# Substitutions in a helical minibinder against Kribbella solani Imm1

The starting design was a 65-residue helical minibinder that laid its first helix across strands and loops of the immunity protein Imm1 from Kribbella solani, with its third helix leaning against one of those loops. All structures and effects described here were computed, not measured.

Target sequence: MTFTISAYFGSDGYEMPVETEAGVSNFIAHLLAEAKKDADNNLAALYINERPKNERGLPDHEIRVGINPKLSAAALGFTDVDGSFYAQGKRDGDADVPYFSEGHDESFPPDSVVTVELIRKAIMEMLTTGKRATDVNWKSVY

Starting binder: MSKKSEKKLERLLARIVLKYKHNPEDITEDSVPREVREVLDSIPDLTEEEKEELAEEYADFILNN

Structure prediction before any mutation:
Amino acid sequence: MTFTISAYFGSDGYEMPVETEAGVSNFIAHLLAEAKKDADNNLAALYINERPKNERGLPDHEIRVGINPKLSAAALGFTDVDGSFYAQGKRDGDADVPYFSEGHDESFPPDSVVTVELIRKAIMEMLTTGKRATDVNWKSVY
Amino acid sequence: MSKKSEKKLERLLARIVLKYKHNPEDITEDSVPREVREVLDSIPDLTEEEKEELAEEYADFILNN
Repeated sequence: MTFTISAYFGSDGYEMPVETEAGVSNFIAHLLAEAKKDADNNLAALYINERPKNERGLPDHEIRVGINPKLSAAALGFTDVDGSFYAQGKRDGDADVPYFSEGHDESFPPDSVVTVELIRKAIMEMLTTGKRATDVNWKSVY
Repeated sequence: MSKKSEKKLERLLARIVLKYKHNPEDITEDSVPREVREVLDSIPDLTEEEKEELAEEYADFILNN
């Protein structure tokens, strides 16, 4: 893998490095385990470490991964200077699908339900390219 | 400031920057200063003097791109 990812969970700011295929699997398993323990801790933020920072030293992007086992749902978001996007997937009713994290709640559109396998493959691609994954049907958020 | 706190600050400020980059029409007179101050207040390792300085710097950055 040419790039590395830092993943952040929950209110305590727990940081997990995601650098290998096994690391991606460990991240997904950890997020699912946390989501089962605490319904308010099922949304993680991920950052590609080697991407350039802006003029104030801040990340220029954010990857969002949610797994909501109660609703049998998962979601993938990507925001950078080019736009704010979510991975289009299965429609599961008419309501937005909620996810929760420290100081940040996010609802994804009703057609945002993806598989954990899609999320795994997207993260693997981003570890290789350092860019938003391309094998995802992205839609603009809003 | 600890590394953990510094990373949290960076993540939360980056969200504000990206939010207003994509939604500049949502800027009001108070929105950017308020949101930046809220982030700074969530960081336990900052003094009031540090918060005041950083709030001015980041609000100016967000408002002026």

At one end of helix 1, binder Lys4 hydrogen-bonded to the backbone of target Asp12, and Lys8 paired with target Glu102. Farther along, Arg11 lay against target Tyr8 and Tyr47, and Arg15 formed a salt bridge with target Glu62. Binder Glu10, Leu13 and Ala14 faced target Leu58 and Pro59, while binder Leu18, Lys21 and His22 covered the region around the target's Asp80–Gly83 turn. From helix 3, Tyr58 and Phe61 met the target loop around Arg56.

## Ala14Gly and His22Asn

The first design changed binder Ala14, which rested on target Pro59, and His22, which hydrogen-bonded to the backbone of target Asp80 and lay along Val81 to Gly83. The predicted effect on binding was favorable, and this design became the current lead.

Gly14 only grazed target Leu58 and Pro59, while Asn22 hydrogen-bonded to the backbones of both Asp80 and Gly83. The amide may have suited the turn, or glycine may have let the helix settle closer; their contributions could not be separated.

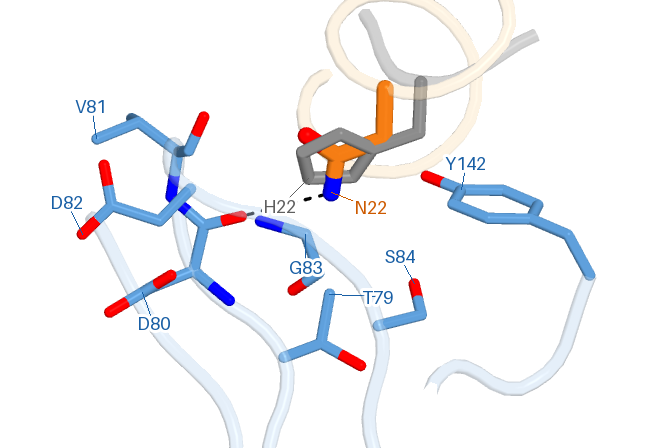
His22Asn beside target Asp80 to Gly83, with the old side chain gray, the new one orange and target residues blue. Only one of the repeated predictions is pictured each time, with dashes for its possible hydrogen bonds; the text goes by what most predictions agree on, which may be fewer bonds.

## Val17Phe

Binder Val17, which scarcely reached target Asn54 and Leu58, became phenylalanine. Predicted binding was stronger than the current lead's, and the substitution was carried forward.

Phe17 settled against target Leu58, as did binder Phe61, while binder Glu10 shifted from Leu58 to Gly57. A side chain reaching farther than valine probably closed a gap over this loop.

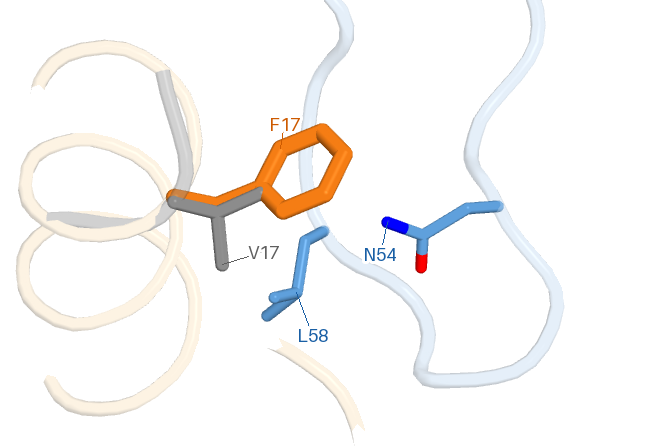
Val17Phe with target Asn54 and Leu58.

## Lys7Arg and Phe17Met

Binder Lys7 formed a salt bridge with target Glu15, and Phe17 covered target Leu58. Bearing Lys7Arg and Phe17Met, the binder was predicted to bind with essentially unchanged strength, so neither was kept.

Arginine preserved the salt bridge and methionine the Leu58 contact, although binder Lys21 left target Val81. Each replacement apparently did its predecessor's job.

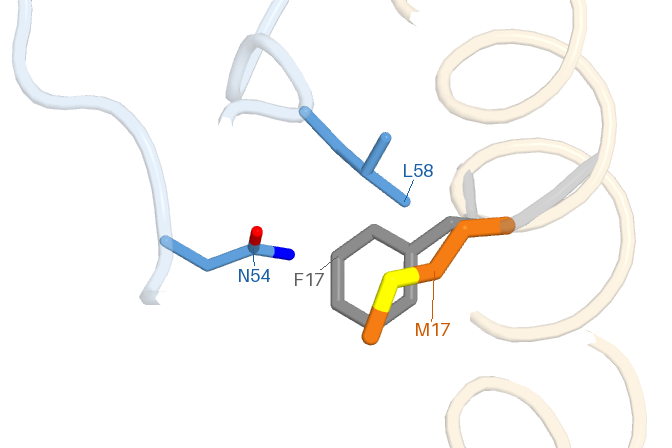
Phe17Met with target Asn54 and Leu58.

## Leu13Trp

Tryptophan replaced binder Leu13, another neighbor of target Leu58. Next to the current lead, this variant was predicted to bind far worse, and it was dropped.

Trp13 still touched Leu58, but binder Tyr58 lost its packing against target Arg56, Phe61 left target Asn54, and Asn22 lost its hydrogen bond to target Gly83. Such scattered losses suggest that the bulky indole shifted the way the whole binder sat.

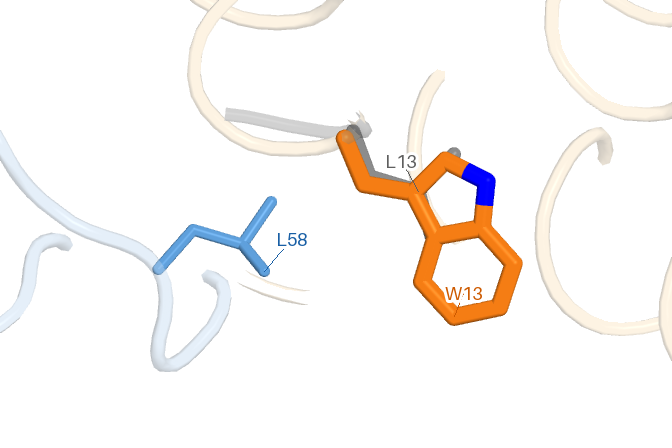
Leu13Trp with target Leu58.

## Glu10Leu and Glu53Ala

Two binder glutamates were replaced: Glu10, which lay against target Gly57, and Glu53 in helix 3, which had no consistent target contact. Of the current lead and the variant, the better predicted binder was the variant, and both substitutions were carried forward.

Leu10 merely brushed target Arg56 to Pro59, Ala53 stayed off the interface, and binder Leu13 eased away from target Leu58. These contacts did not explain the gain. Removing negative charge might have helped against an acidic site, but neither substitution was tested alone.

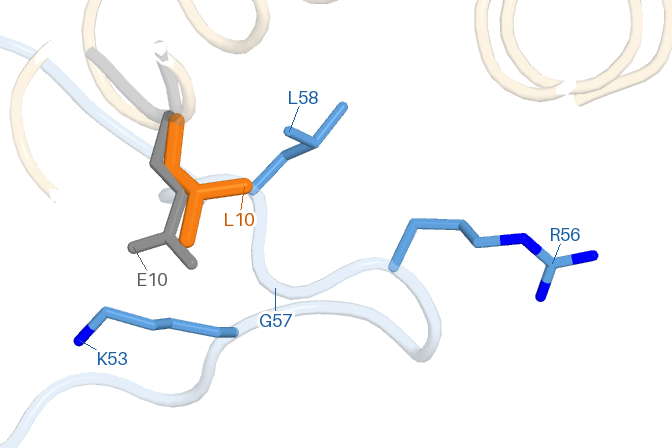
Glu10Leu with target Lys53, Arg56, Gly57 and Leu58.

## Leu13Ile and Phe17Tyr

Both substitutions bordered target Leu58, which binder Leu13 now only grazed and Phe17 still covered. Together they had no appreciable effect on predicted binding, and the current lead stood.

Ile13 and Tyr17 both met Leu58, but binder Tyr58 lost its hold on target Arg56 and Leu58. Contact gained on helix 1 may have been offset by contact lost on helix 3.

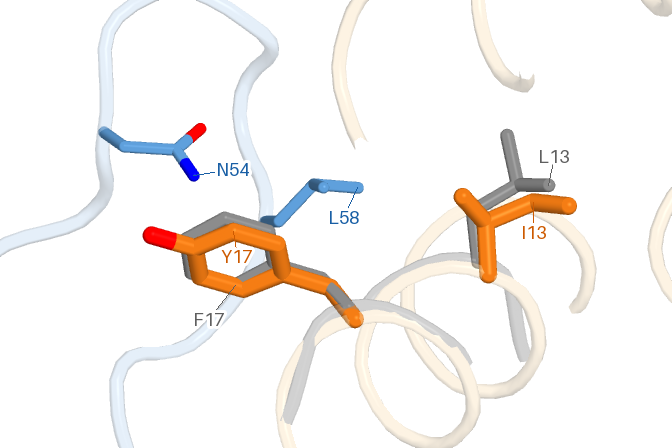
Phe17Tyr and Leu13Ile with target Asn54 and Leu58.

## Gly14Phe

Binder Gly14, in glancing contact with target Leu58 and Pro59, became phenylalanine. Predicted binding was far weaker than the current lead's, so glycine stayed.

The variant could not be placed reliably on the target, leaving no contacts to interpret. Most likely the helix passed too close to the loop here to leave room for a ring.

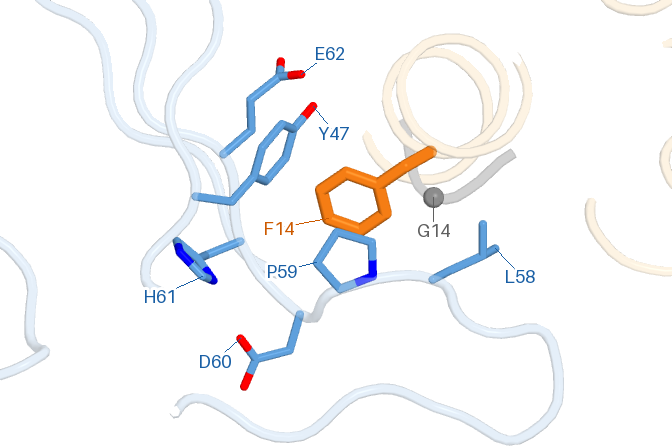
Gly14Phe with target Tyr47 and Leu58 to Glu62.

## Asn22Tyr

Binder Asn22 hydrogen-bonded to the backbones of target Asp80 and Gly83. With tyrosine in its place, the binder was expected to bind about as strongly, and asparagine was retained.

Tyr22 gave up those bonds and spread over target Thr79, Asp82, Gly83, Ser84 and Tyr142. Broader packing seemed to compensate for the lost polar interactions, offering a second way to engage the turn.

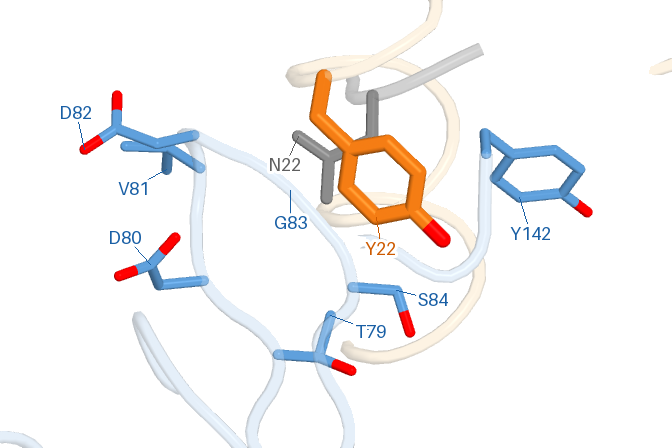
Asn22Tyr with target Thr79 to Ser84 and Tyr142.

## Lys8Leu and Arg11Asn

In the current lead, binder Lys8 hydrogen-bonded to the backbone of target Ser11, and Arg11 lay against target Tyr8 and Tyr47. The variant with Lys8Leu and Arg11Asn was predicted to bind about equally well and was not adopted.

Leu8 met target Gly13, and Asn11 kept only Tyr47. Binder Leu12 gained target His104, while Lys21 left target Val81. The new packing may have balanced the losses.

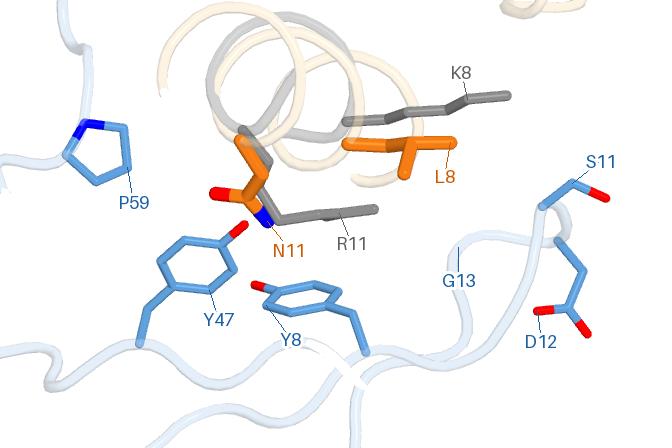
Arg11Asn and Lys8Leu with target Tyr8, Ser11, Gly13 and Tyr47.

## Lys7Asn and Lys8Gln

Neutral amides replaced binder Lys7, the partner of target Glu15, and Lys8, which bonded to the backbone of target Ser11. Neither the variant nor the current lead was clearly the better predicted binder, so the lysines stayed.

Asn7 hydrogen-bonded to target Tyr8 and rested against it, and Gln8 kept the Ser11 bond. Binder Leu10 gained target Leu58 as Lys21 lost Val81. Positive charge at positions 7 and 8 appeared dispensable.

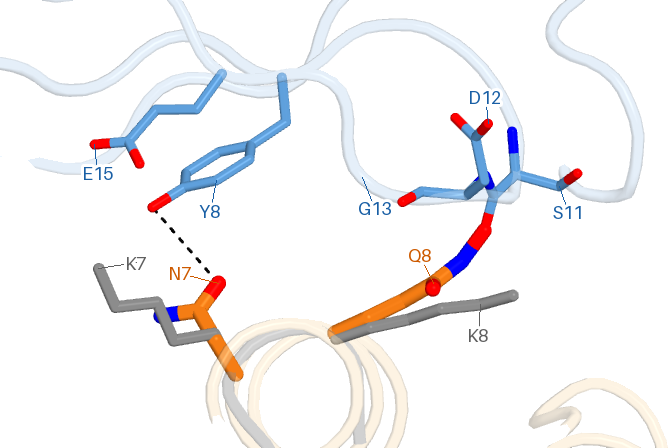
Lys8Gln and Lys7Asn with target Tyr8, Ser11 and Glu15.

## Lys7Gly and Tyr58Phe

Binder Lys7 paired with target Glu15, while Tyr58 lay against target Arg56 and Leu58 and hydrogen-bonded to the Arg56 backbone. Changing them to glycine and phenylalanine had essentially no predicted effect, and neither substitution was kept.

Gly7 made no lasting contact, and Phe58 retained only the packing against Arg56. Again binder Leu10 gained Leu58 and Lys21 lost Val81. The salt bridge and hydroxyl probably added little, as often happens where water competes for polar groups.

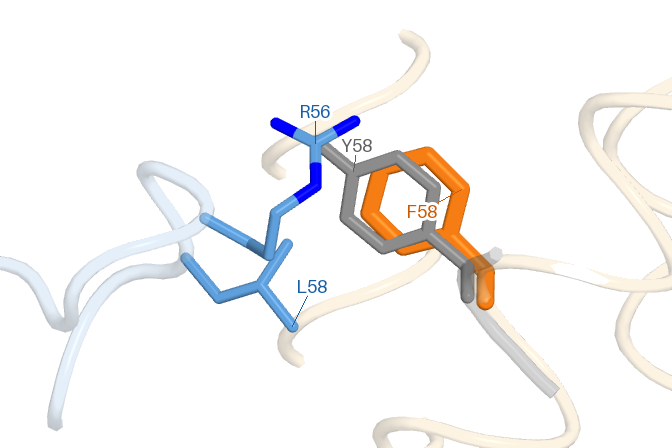
Tyr58Phe with target Arg56 and Leu58.

## Leu18Phe and Glu57Leu

Binder Leu18 nestled among target Asp60, His61, Thr79, Asp80 and Val81, and Glu57 lay against target Arg56 in a salt bridge. With Leu18Phe and Glu57Leu, modelled binding was weaker than the current lead's, and the pair was discarded.

Phe18 touched the same residues as leucine, while Leu57 stayed against Arg56 without the charge pairing. The missing salt bridge, a poorer fit of the rigid ring, or both could have been responsible.

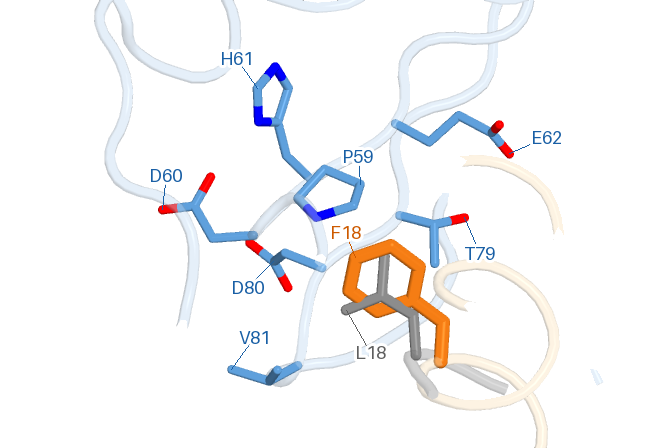
Leu18Phe with target Asp60, His61 and Thr79 to Val81.

## Arg11Val and Leu13Ile

Binder Arg11 spanned target Tyr8 and Tyr47, and Leu13 skimmed target Leu58. Bearing Arg11Val and Leu13Ile, the binder was predicted to bind much less strongly, and the current lead stood.

Val11 reached only Tyr47, and binder Lys7 moved against target Tyr8. Ile13 met Leu58, while binder Tyr58 lost that residue and its hydrogen bond to target Arg56. Since Leu13Ile had been tolerated in another pairing, suspicion fell on valine or the combination. Asn11 had also lost Tyr8 without evident cost, so valine's β-branched, nonpolar side chain was a likelier problem than shortness alone.

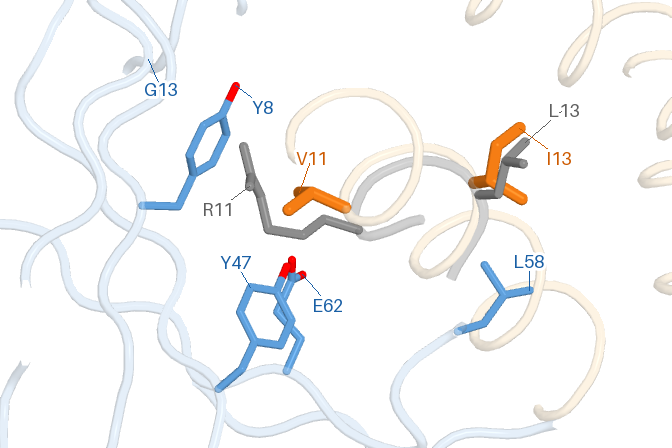
Arg11Val and Leu13Ile with target Tyr8, Tyr47 and Leu58.

## Leu18Val and Lys21Phe

Valine replaced binder Leu18, which bridged target Asp60 and His61 to Thr79 through Val81, and phenylalanine replaced Lys21, which rested on Val81. Next to the current lead, the variant was predicted to bind far worse and was set aside.

Val18 reached only Asp60 and Asp80, while Phe21 kept Val81. Binder Asn22 gained Val81 but lost its bond to Gly83, and binder Leu10 and Leu13 closed on target Leu58. Underfilling the space at position 18 was the plausible cause, although Phe21 may have contributed.

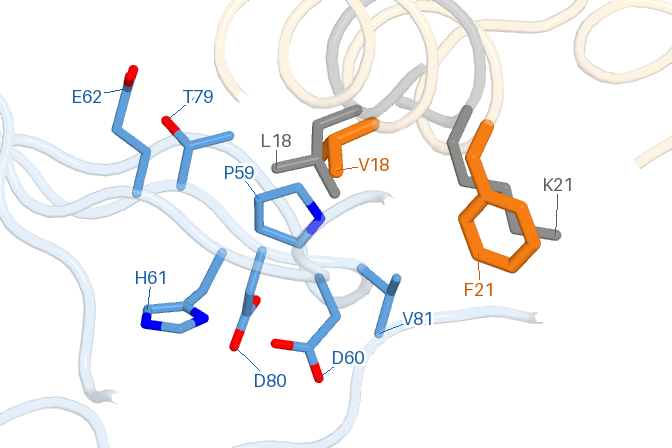
Leu18Val and Lys21Phe with target Asp60, His61 and Thr79 to Val81.

## Phe17Tyr and Phe61Tyr

This design added hydroxyls to binder Phe17, on target Leu58, and Phe61, on target Asn54, Glu55, Arg56 and Leu58. Between variant and current lead, neither emerged as the better predicted binder, and both phenylalanines remained.

The rings kept their contacts, and Tyr61 added hydrogen bonds to Asn54 and Glu55. Those bonds may only have repaid the cost of stripping water from the polar groups.

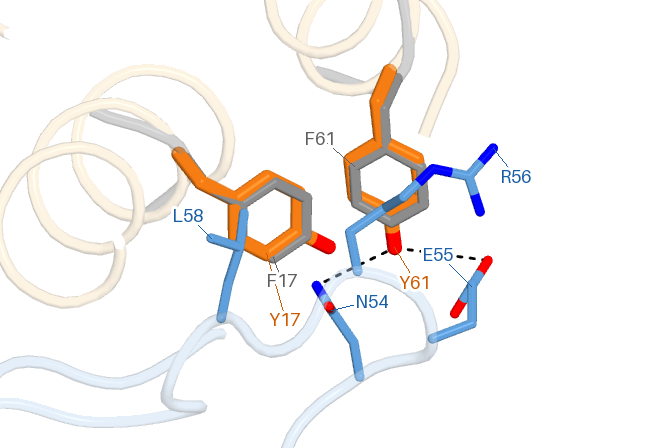
Phe61Tyr and Phe17Tyr with target Asn54, Glu55, Arg56 and Leu58.

## Leu13Phe and Ser31Val

Binder Leu13 lightly touched target Leu58, and Ser31 in helix 2 had no regular target partner. Leu13Phe with Ser31Val was roughly neutral for predicted binding and was not carried forward.

Phe13 lay against Leu58, and Val31 remained out of contact. Position 13 could apparently accept an aromatic ring, pointing to size as tryptophan's difficulty, though that was tested in an earlier lead.

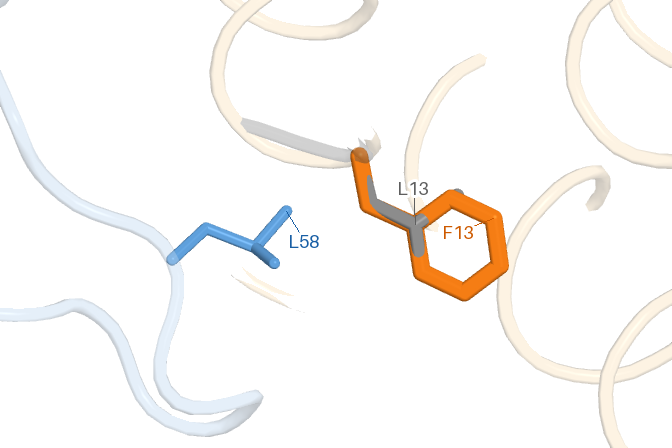
Leu13Phe with target Leu58.

## Asn23Phe and Tyr58Phe

Phenylalanines replaced binder Asn23, a loop residue with no persistent target contact, and Tyr58, which engaged target Arg56 and Leu58. Computed binding was about equivalent to the current lead's, so nothing was carried forward.

Phe23 reached target Ser84, Val141 and Tyr142, Phe58 kept only its Arg56 packing, and binder Leu10 gained Leu58. Because Tyr58Phe had already appeared in a neutral pair, the new peripheral patch probably offered little.

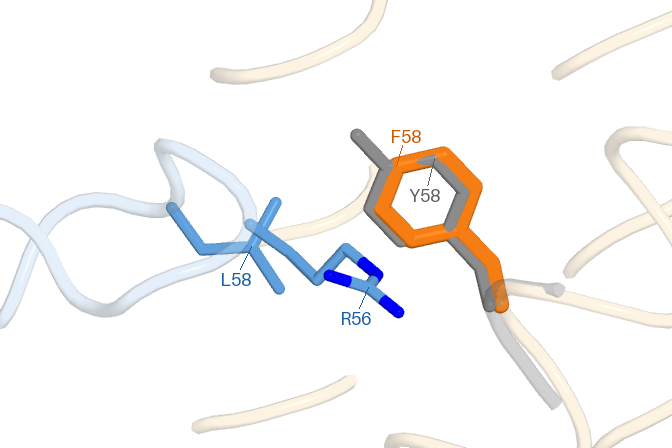
Tyr58Phe with target Arg56 and Leu58.

## Phe17Asn

Binder Phe17, lying on target Leu58, became the smaller, polar asparagine. The binder's predicted strength was about unchanged, and phenylalanine was retained.

Asn17 still met Leu58, although binder Lys21 left target Val81. Along with the methionine and tyrosine designs, this suggested that reaching Leu58, or avoiding valine's branching, mattered more than aromatic or hydrophobic character.

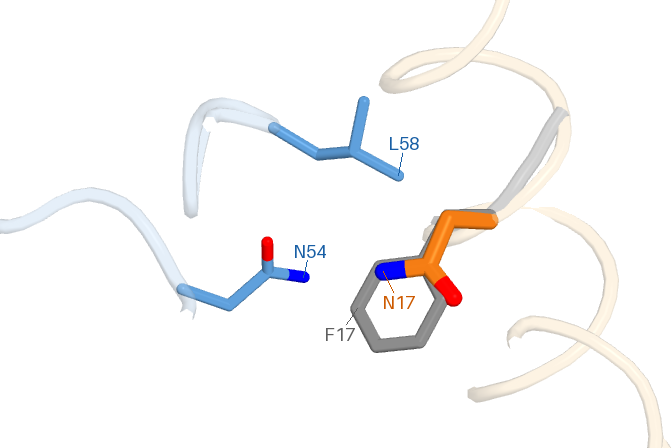
Phe17Asn with target Asn54 and Leu58.

## The final design and what the predictions favor

The best design carried Glu10Leu, Ala14Gly, Val17Phe, His22Asn and Glu53Ala. It was predicted to bind far better than the starting design, with a confidently modelled interface.

Final binder: MSKKSEKKLLRLLGRIFLKYKNNPEDITEDSVPREVREVLDSIPDLTEEEKEALAEEYADFILNN

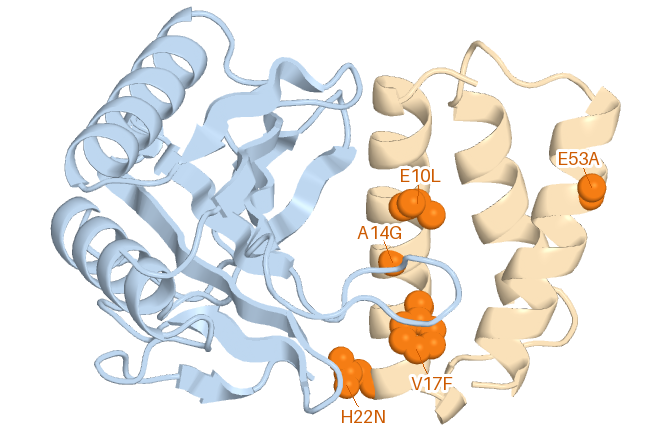
The final complex, with the target pale blue, the binder pale orange and side chains that differ from the start as orange spheres.

Against Imm1, the predictions favored a helix fitted closely across the target's Leu58 loop and Asp80 turn. On the binder, that meant a tiny residue at 14, leucine at 18, and a side chain at 17 that reached target Leu58. Position 22 was served equally by asparagine bonding to the turn's backbone or tyrosine covering it, and replacing the glutamates at 10 and 53 with leucine and alanine was favored as a pair.

Around this center, binder Arg11 lay on the target's tyrosines, and Arg15, which was never varied, paired with target Glu62. Helix 3 held the target's Arg56 loop through glutamate at 57 and aromatic rings at 58 and 61. Binder positions 7 and 8 were permissive, and extra contacts from 23 or 61 brought no evident gain.

The predictions argued most directly against phenylalanine at 14 and tryptophan at 13. With less certainty, because each came with a second substitution, they also disfavored valine at 11, valine or phenylalanine at 18, phenylalanine at 21, and loss of the acid at 57.